# Nanobody recognition of a mixed polar and nonpolar site on pyridoxal kinase

A surface that interleaves charged and hydrophobic side chains makes competing demands on a binder, which must cover the nonpolar groups without stranding the polar ones away from water. The site considered here, formed by helices and loops of a metazoan pyridoxal kinase, is such a surface, and the binder is a 112-residue nanobody. All structures and effects on binding described below come from computation, not experiment.

Target sequence: MTGRSVSCFQGYAHWKGQVLTADELNVLYEGIKLNNVNHYDYVLTGYTRDTSFLETVVDIVQELKRLNPKLVYVCDPVMGDQGSMYVPENILPVYRDKVVAVADILTPNQFEAELLTGRKISTEKDALEVMDLLHQMGPDMVVLTSTDLISPHGGQFLVALGSQKMVRPDGTTSTQKIRMEMPKVDAVFVGTGDLFAAMLLAWTHHHPKDLKAACEKTVSVLHHVIKRTITYANKMAGPGKRPSPAQLELRMVQSKKDIEYPAIVVEAIVL

Starting nanobody: EVQLVESGGGLVQAGGSLRLSCVASGIDASSLSVAWYRQPPGNERDWVATIQPPFNLYADSVKGRFTVSRDNAKNTLYLQMNSLEPEDTATYYCWDYARDIWGQGTLVTVSS

Computed backbone of the complex, before any changes:
Amino acid sequence: MTGRSVSCFQGYAHWKGQVLTADELNVLYEGIKLNNVNHYDYVLTGYTRDTSFLETVVDIVQELKRLNPKLVYVCDPVMGDQGSMYVPENILPVYRDKVVAVADILTPNQFEAELLTGRKISTEKDALEVMDLLHQMGPDMVVLTSTDLISPHGGQFLVALGSQKMVRPDGTTSTQKIRMEMPKVDAVFVGTGDLFAAMLLAWTHHHPKDLKAACEKTVSVLHHVIKRTITYANKMAGPGKRPSPAQLELRMVQSKKDIEYPAIVVEAIVL
Amino acid sequence: EVQLVESGGGLVQAGGSLRLSCVASGIDASSLSVAWYRQPPGNERDWVATIQPPFNLYADSVKGRFTVSRDNAKNTLYLQMNSLEPEDTATYYCWDYARDIWGQGTLVTVSS
């Protein structure tokens, strides 16, 4: 969660871009080149401390959507976690008032969803209603990537939620809400939010009307990468020692097959 | 130091109206991220509304009856409450949710 990727967003006009890791940025950049330098199907944004950058992103997304109405903007509204902001406070109004309105897919954690809506989440009902408020603000697809909700399987599981707003065959709108549960890991990883957003983009491309399937694959990829990373990190740190941040760097290159063909290990529950 | 002070509460009959004010000091109201909450007697604080232009966000229980607004010239945030019901009886708070700063609250009592 360092600021290493923030400067890469500055001045962007023609990329699909989120800065993830160096390797992931190179893959996305090469994808832009291979597909067409003047054609953008996706925009992905994440961490930034710069309000002018975010306002520029809004202008770019609006222009790109005029040129390509099928463009999909995936926004990870990175602002903080567990009651603490790690970006300047003036970032919040820009996300809340401008960025979310042009997003198609939004991936906040619980704290970020609370900041965007001004509504605290204490129960699952609160979380479902907050996702509906976020739909009102813009995006048709919302994923709460982590919550403080208690899993029926116990406190060692992380609860995540998703909501997709869709048009029924009769022209009315509906939402499908899902709940996912993942084992908590006692470690801090850099780039899991970026990996989540990138994978969600890829799997929603393949499953545009099936958030359940897209999320199951996204979370399963994340699980496999984290498991490989912590296994490696613990081996390198040795028995009884906590791994260093360097040892906890995500093992993404080593996980290529799990990313491309994830064994499904998380089943989402339709709510 | 940022401070929020609510006022405008009082006793009103069902069907009536009140306008609550939240006066900010130590910061411009235009820079605040503000939600209104209420705490009914003996209960937890409940979310009422969030100022988020152009449409703002409202709890289902107040949608259509309450509106929020901001007057930057007076450095004040408002909660306009119409068609009040006895269930609206509560202490009302404004909350700067970016800075986690609460006002002291103003009591609204709706009599039947």

Numbering is sequential along each chain and follows no antibody scheme. In the starting model, the binder's CDR1 and CDR2 loops meet target R96, and CDR2 also covers target T117, L133 and M137. CDR3 reaches target E89, L92, L115 and G118, while framework residues lie against target G118 to K120. Each candidate is an edited copy of the best design so far, the incumbent, and is compared with it.

## 1. Positions 50 and 97

Changing T to N at position 50 (CDR2) and Y to N at position 97 (CDR3) is predicted to destabilize the complex greatly. In the incumbent, T50 hydrogen-bonds to the backbone of target T117, while Y97 covers target L92, L115 and G118 and bonds to R96. Asparagine probably cannot replace that nonpolar surface, but the candidate cannot be placed reliably and neither edit is isolated. Both are discarded.

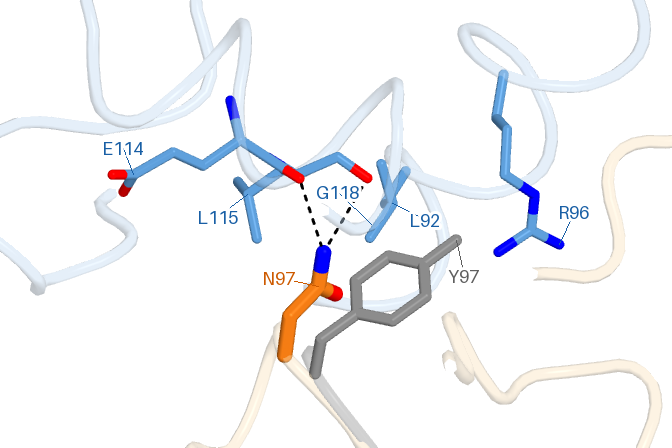
Y to N at position 97 near target L92, R96, L115 and G118, with the old side chain gray, the new one orange and the target blue. Only one of the repeated predictions is pictured each time, with dashes for its possible hydrogen bonds; the text follows the consensus of the predictions, so the two can differ.

## 2. Positions 33 and 98

With S to Y at position 33 (CDR1) and A to L at position 98 (CDR3), predicted binding is stronger. Y33 trades serine's hydrogen bond to target R96 for packing against L92, P93 and R96. L98 rests on target M85 and E89, which alanine only grazes. The added burial plausibly outweighs the loss of binder A35's contact with target G118 and binder Q52's bond to the R96 backbone. The pair is carried forward.

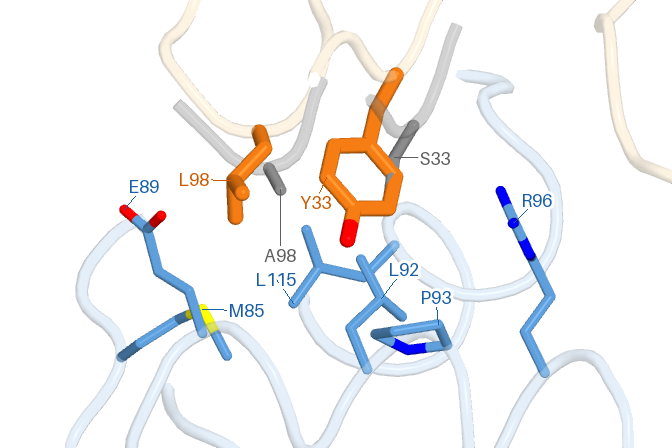
S to Y at position 33 and A to L at position 98, with target M85, E89, L92, P93 and R96.

## 3. Position 53

The edit P to D at position 53 (CDR2) is predicted to stabilize the complex. Proline skims target D97, and aspartate finds no lasting partner, so direct contacts do not explain the gain. Binder T50, however, now touches target G118 and bonds to its backbone, suggesting that the loop settles differently without the rigid proline. This candidate becomes the incumbent.

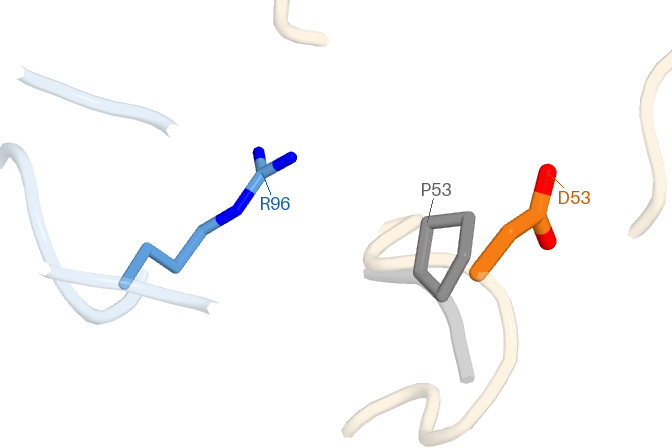
P to D at position 53, beside target R96.

## 4. Positions 51 and 97

Combining I to E at position 51 (CDR2) with Y to L at position 97 gives much weaker predicted binding. L97 still covers target L115 and G118 but has no hydroxyl for R96. E51 gains no partner and may disturb the nanobody's own packing. New polar contacts, including a salt bridge from binder D100 to target K120, accompany lost packing against target M85, P93 and L133. The incumbent stays.

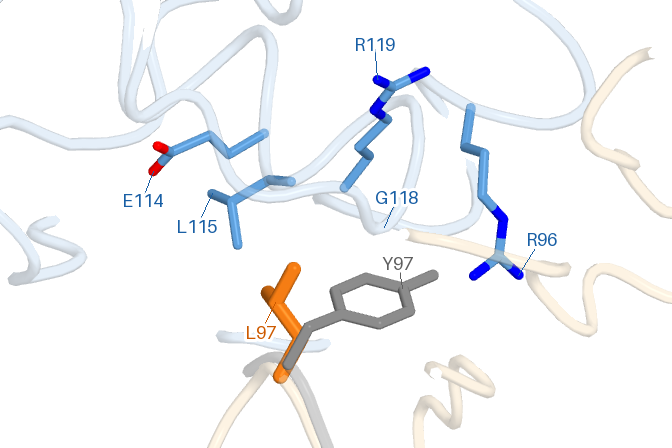
Y to L at position 97, among target R96, E114, L115, G118 and R119.

## 5. Position 33

A candidate with Y to Q at position 33 is predicted to bind more weakly. Glutamine keeps the contact with target L92 and bonds to R96, but leaves P93, while binder T50 loses its hold on target G118. The new bond apparently does not repay these losses, and Y33 is retained.

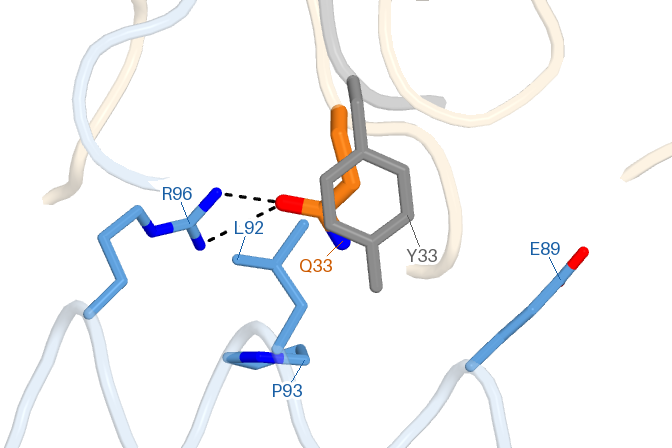
Y to Q at position 33, with target E89, L92, P93 and R96.

## 6. Positions 33 and 99

Together, Y to N at position 33 and R to Q at position 99 (CDR3) are predicted to destabilize the complex severely. N33 bonds to target R96 but abandons L92 and P93. Q99 reduces the salt bridge with target E89 to a hydrogen bond without charge pairing. Either could be costly, and neither is kept.

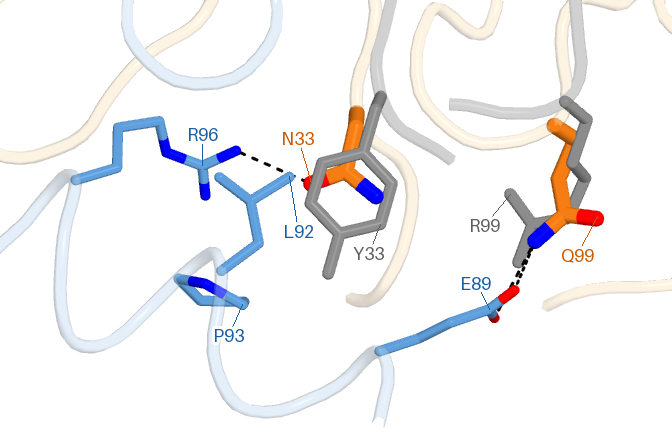
Y to N at position 33 and R to Q at position 99, near target E89, L92, P93 and R96.

## 7. Position 33

Predicted binding is far weaker after Y to W at position 33. Tryptophan lies against target L92 and P93, as tyrosine does, and also touches R96, so the contacts do not account for the drop. The larger ring may simply fit poorly. The incumbent stands.

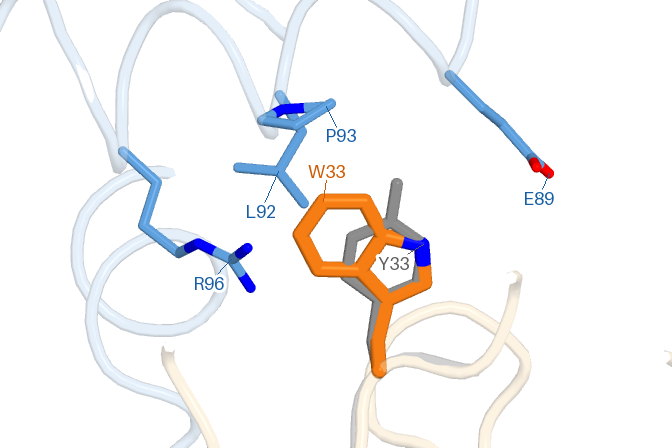
Y to W at position 33, with target E89, L92, P93 and R96.

## 8. Positions 54 and 55

The CDR2 pair P to R at position 54 and F to L at position 55 is predicted to bind more tightly. Neither old residue engages the target consistently. R54 lies along target D97 and bonds to the backbones of D97 and M137, while its own backbone NH, absent in proline, can now bond to D97. L55 nestles against target Q136 and M137. Binder D53 also forms a salt bridge with target R96, although it approaches the like-charged D97. The loop seems to engage as a unit, and both edits enter the incumbent.

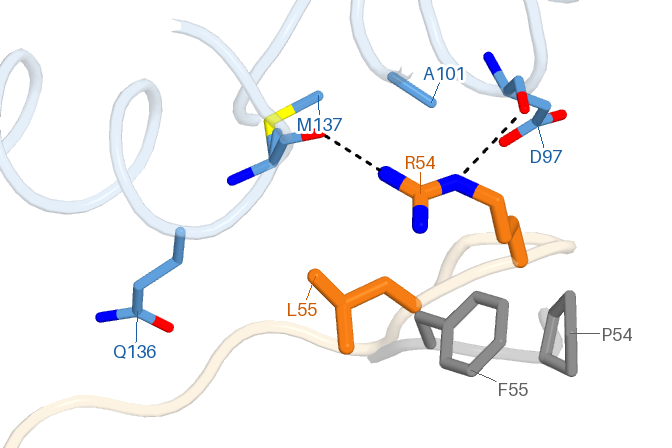
P to R at position 54 and F to L at position 55, with target D97, A101, Q136 and M137.

## 9. Positions 54 and 98

Reverting R to P at position 54 and L to A at position 98 makes predicted binding much weaker. Proline gives up the bonds to target D97 and M137, and the bridge from binder D53 to target R96 disappears. Alanine withdraws from target M85 and E89. Two separate patches suffer at once, so the cost cannot be divided. Both reversions are rejected.

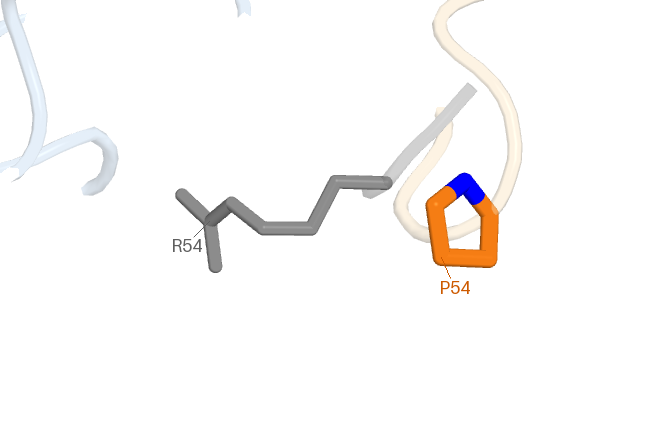
R to P at position 54, with the incumbent superimposed on the candidate's pose.

## 10. Positions 58 and 99

The edits Y to R at position 58 (CDR2) and R to Q at position 99 are predicted to destabilize the complex greatly. Y58 only brushes target L133, whereas R99 pairs with target E89. Removing that charge is a plausible cause, but the candidate has no trustworthy pose with which to check. It is set aside.

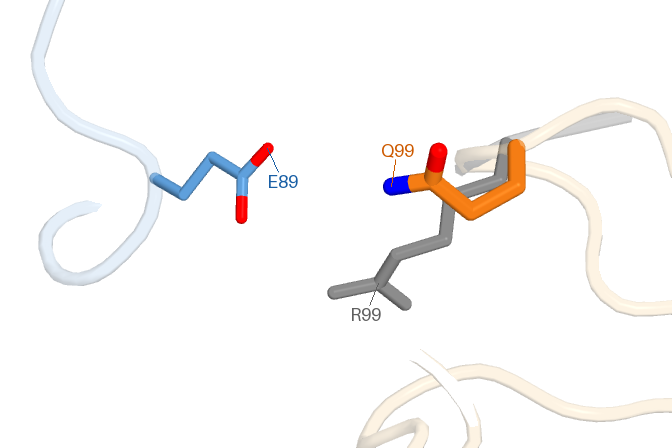
R to Q at position 99 beside target E89, with the candidate superimposed on the incumbent's pose.

## 11. Positions 57 and 99

With L to I at position 57 (CDR2) and R to H at position 99, the nanobody is predicted to bind far more weakly. Isoleucine, branched nearer the backbone, keeps target T117 and L133 but misses M137, which binder L55 also loses. Histidine, mostly neutral at physiological pH, offers target E89 only a hydrogen bond. Both edits may contribute, and both are dropped.

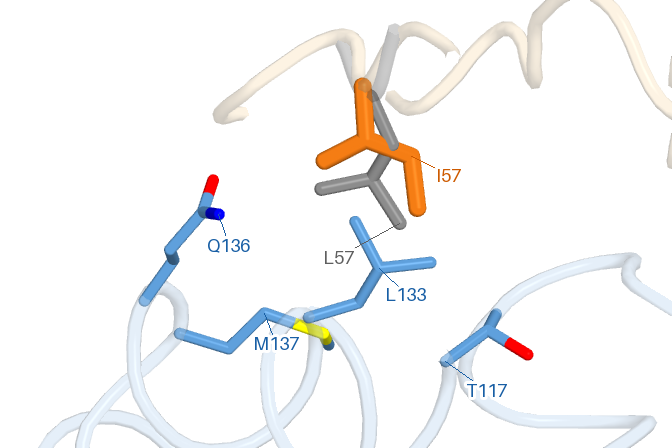
L to I at position 57, with target T117, L133, Q136 and M137.

## 12. Position 97

On its own, Y to W at position 97 weakens predicted binding. Tryptophan still covers target L115 and G118 and adds a bond to the L115 backbone. Yet binder T50, Q52 and R54 each lose a contact, suggesting that the bulkier ring unsettles CDR2. Tyrosine remains.

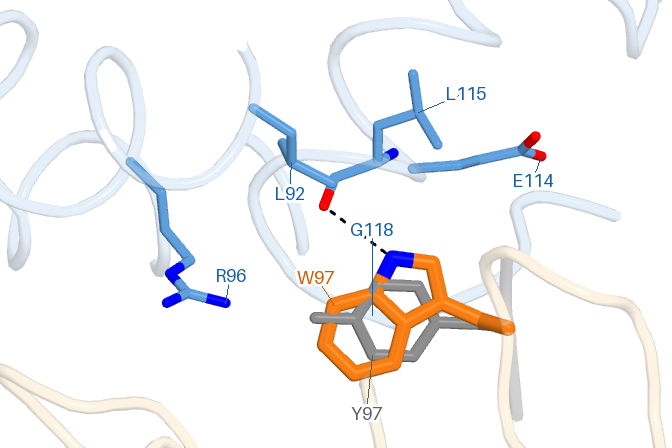
Y to W at position 97, among target L92, R96, E114, L115 and G118.

## 13. Positions 53 and 54

Restoring both prolines, D to P at position 53 and R to P at position 54, is predicted to destabilize the complex. The bridge to target R96 and the bonds to target D97 and M137 vanish, and relief of the repulsion with D97 apparently does not compensate. The loss is smaller than in candidate 9, hinting that binder L98 matters, although the two also differ at position 53. The incumbent is unchanged.

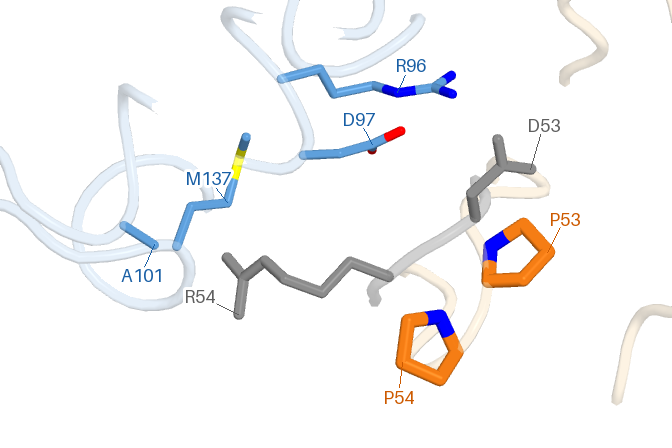
D to P at position 53 and R to P at position 54, with target R96, D97, A101 and M137.

## 14. Positions 33 and 53

Pairing Y to N at position 33 with D to T at position 53 leaves predicted binding far weaker. The modelled nanobody adopts a different pose: instead of meeting target L92 and R96, N33 grazes target I269 and T53 bonds to target E267. This rearrangement obscures what either edit would do at the original site. Neither is adopted.

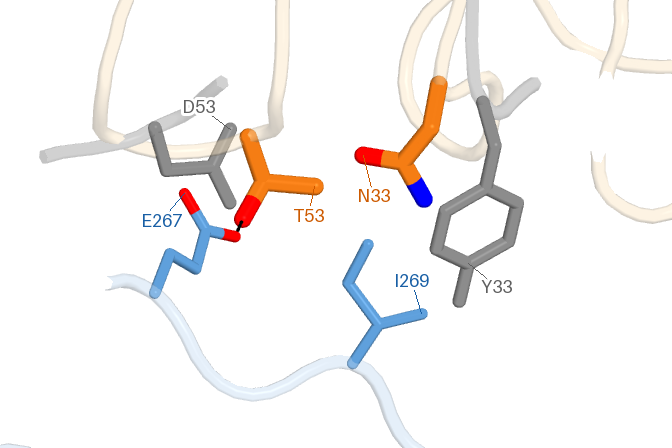
Y to N at position 33 and D to T at position 53 near target E267 and I269, with the incumbent superimposed on the candidate's pose.

## 15. Position 33

Returning Y to S at position 33 leaves predicted binding essentially unchanged. Serine bonds to target R96, and binder L98 takes over the contact with target L92, perhaps offsetting the lost ring and the lost bridge from binder D53 to R96. Tyrosine is thus dispensable in this background, which hints that L98 contributes to the gain in candidate 2. The incumbent keeps its place.

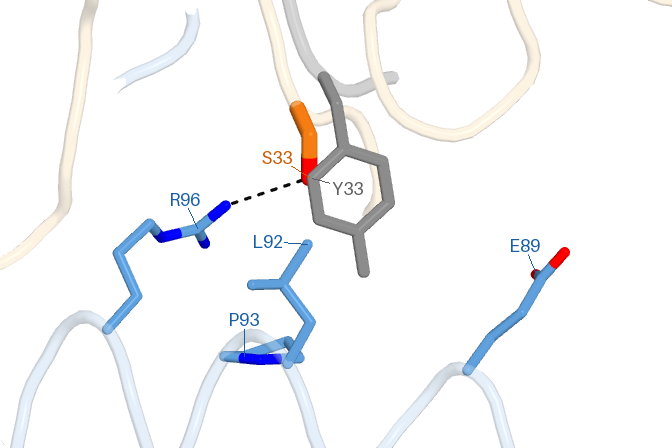
Y to S at position 33, with target E89, L92, P93 and R96.

## 16. Position 99

The single edit R to S at position 99 is predicted to destabilize the complex sharply. Short, uncharged serine no longer reaches target E89, the pose shifts, and binder R54 loses its bonds to target D97. Together with the glutamine and histidine candidates, this suggests that the salt bridge anchors the wider interface. R99 stays.

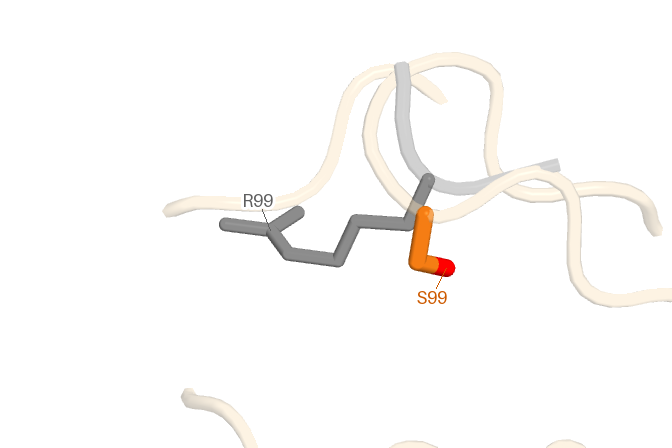
R to S at position 99, with the incumbent superimposed on the candidate's pose.

## The resulting design and the demands of the site

The best design is candidate 8, which differs from the start by Y33, D53, R54, L55 and L98. Its interface is modelled with confidence, and it is predicted to bind far more tightly than the starting nanobody.

Final sequence: EVQLVESGGGLVQAGGSLRLSCVASGIDASSLYVAWYRQPPGNERDWVATIQDRLNLYADSVKGRFTVSRDNAKNTLYLQMNSLEPEDTATYYCWDYLRDIWGQGTLVTVSS

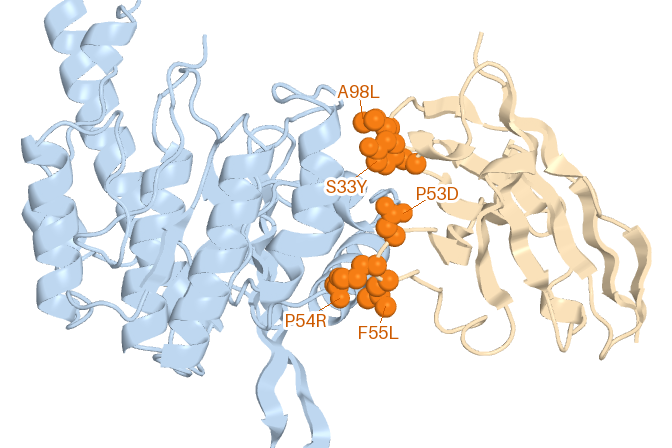
The final complex, with the target pale blue, the binder pale orange and side chains that differ from the start as orange spheres.

The predictions favor a long, positively charged side chain at binder position 99, opposite target E89, as every candidate lacking this arginine fares much worse. Beside it, they favor tyrosine at 97 over target L115 and G118, and leucine at 98 against M85 and E89, although the support for leucine comes from paired edits.

In CDR2, the favored combination is D53, R54 and L55, spanning target R96, D97, Q136 and M137. Binder T50 and L57 cover the region around target T117, but are edited only alongside other positions. Binder Y37, W47 and W95 meet target R119, K120 and L133 and remain untested.

Position 33 accepts tyrosine or serine, whereas glutamine and especially tryptophan are disfavored, so neither size nor hydrogen bonding alone explains its preference. The predictions also argue against tryptophan at 97, prolines at 53 and 54, and any exchange of the salt bridge to target E89 for a neutral contact.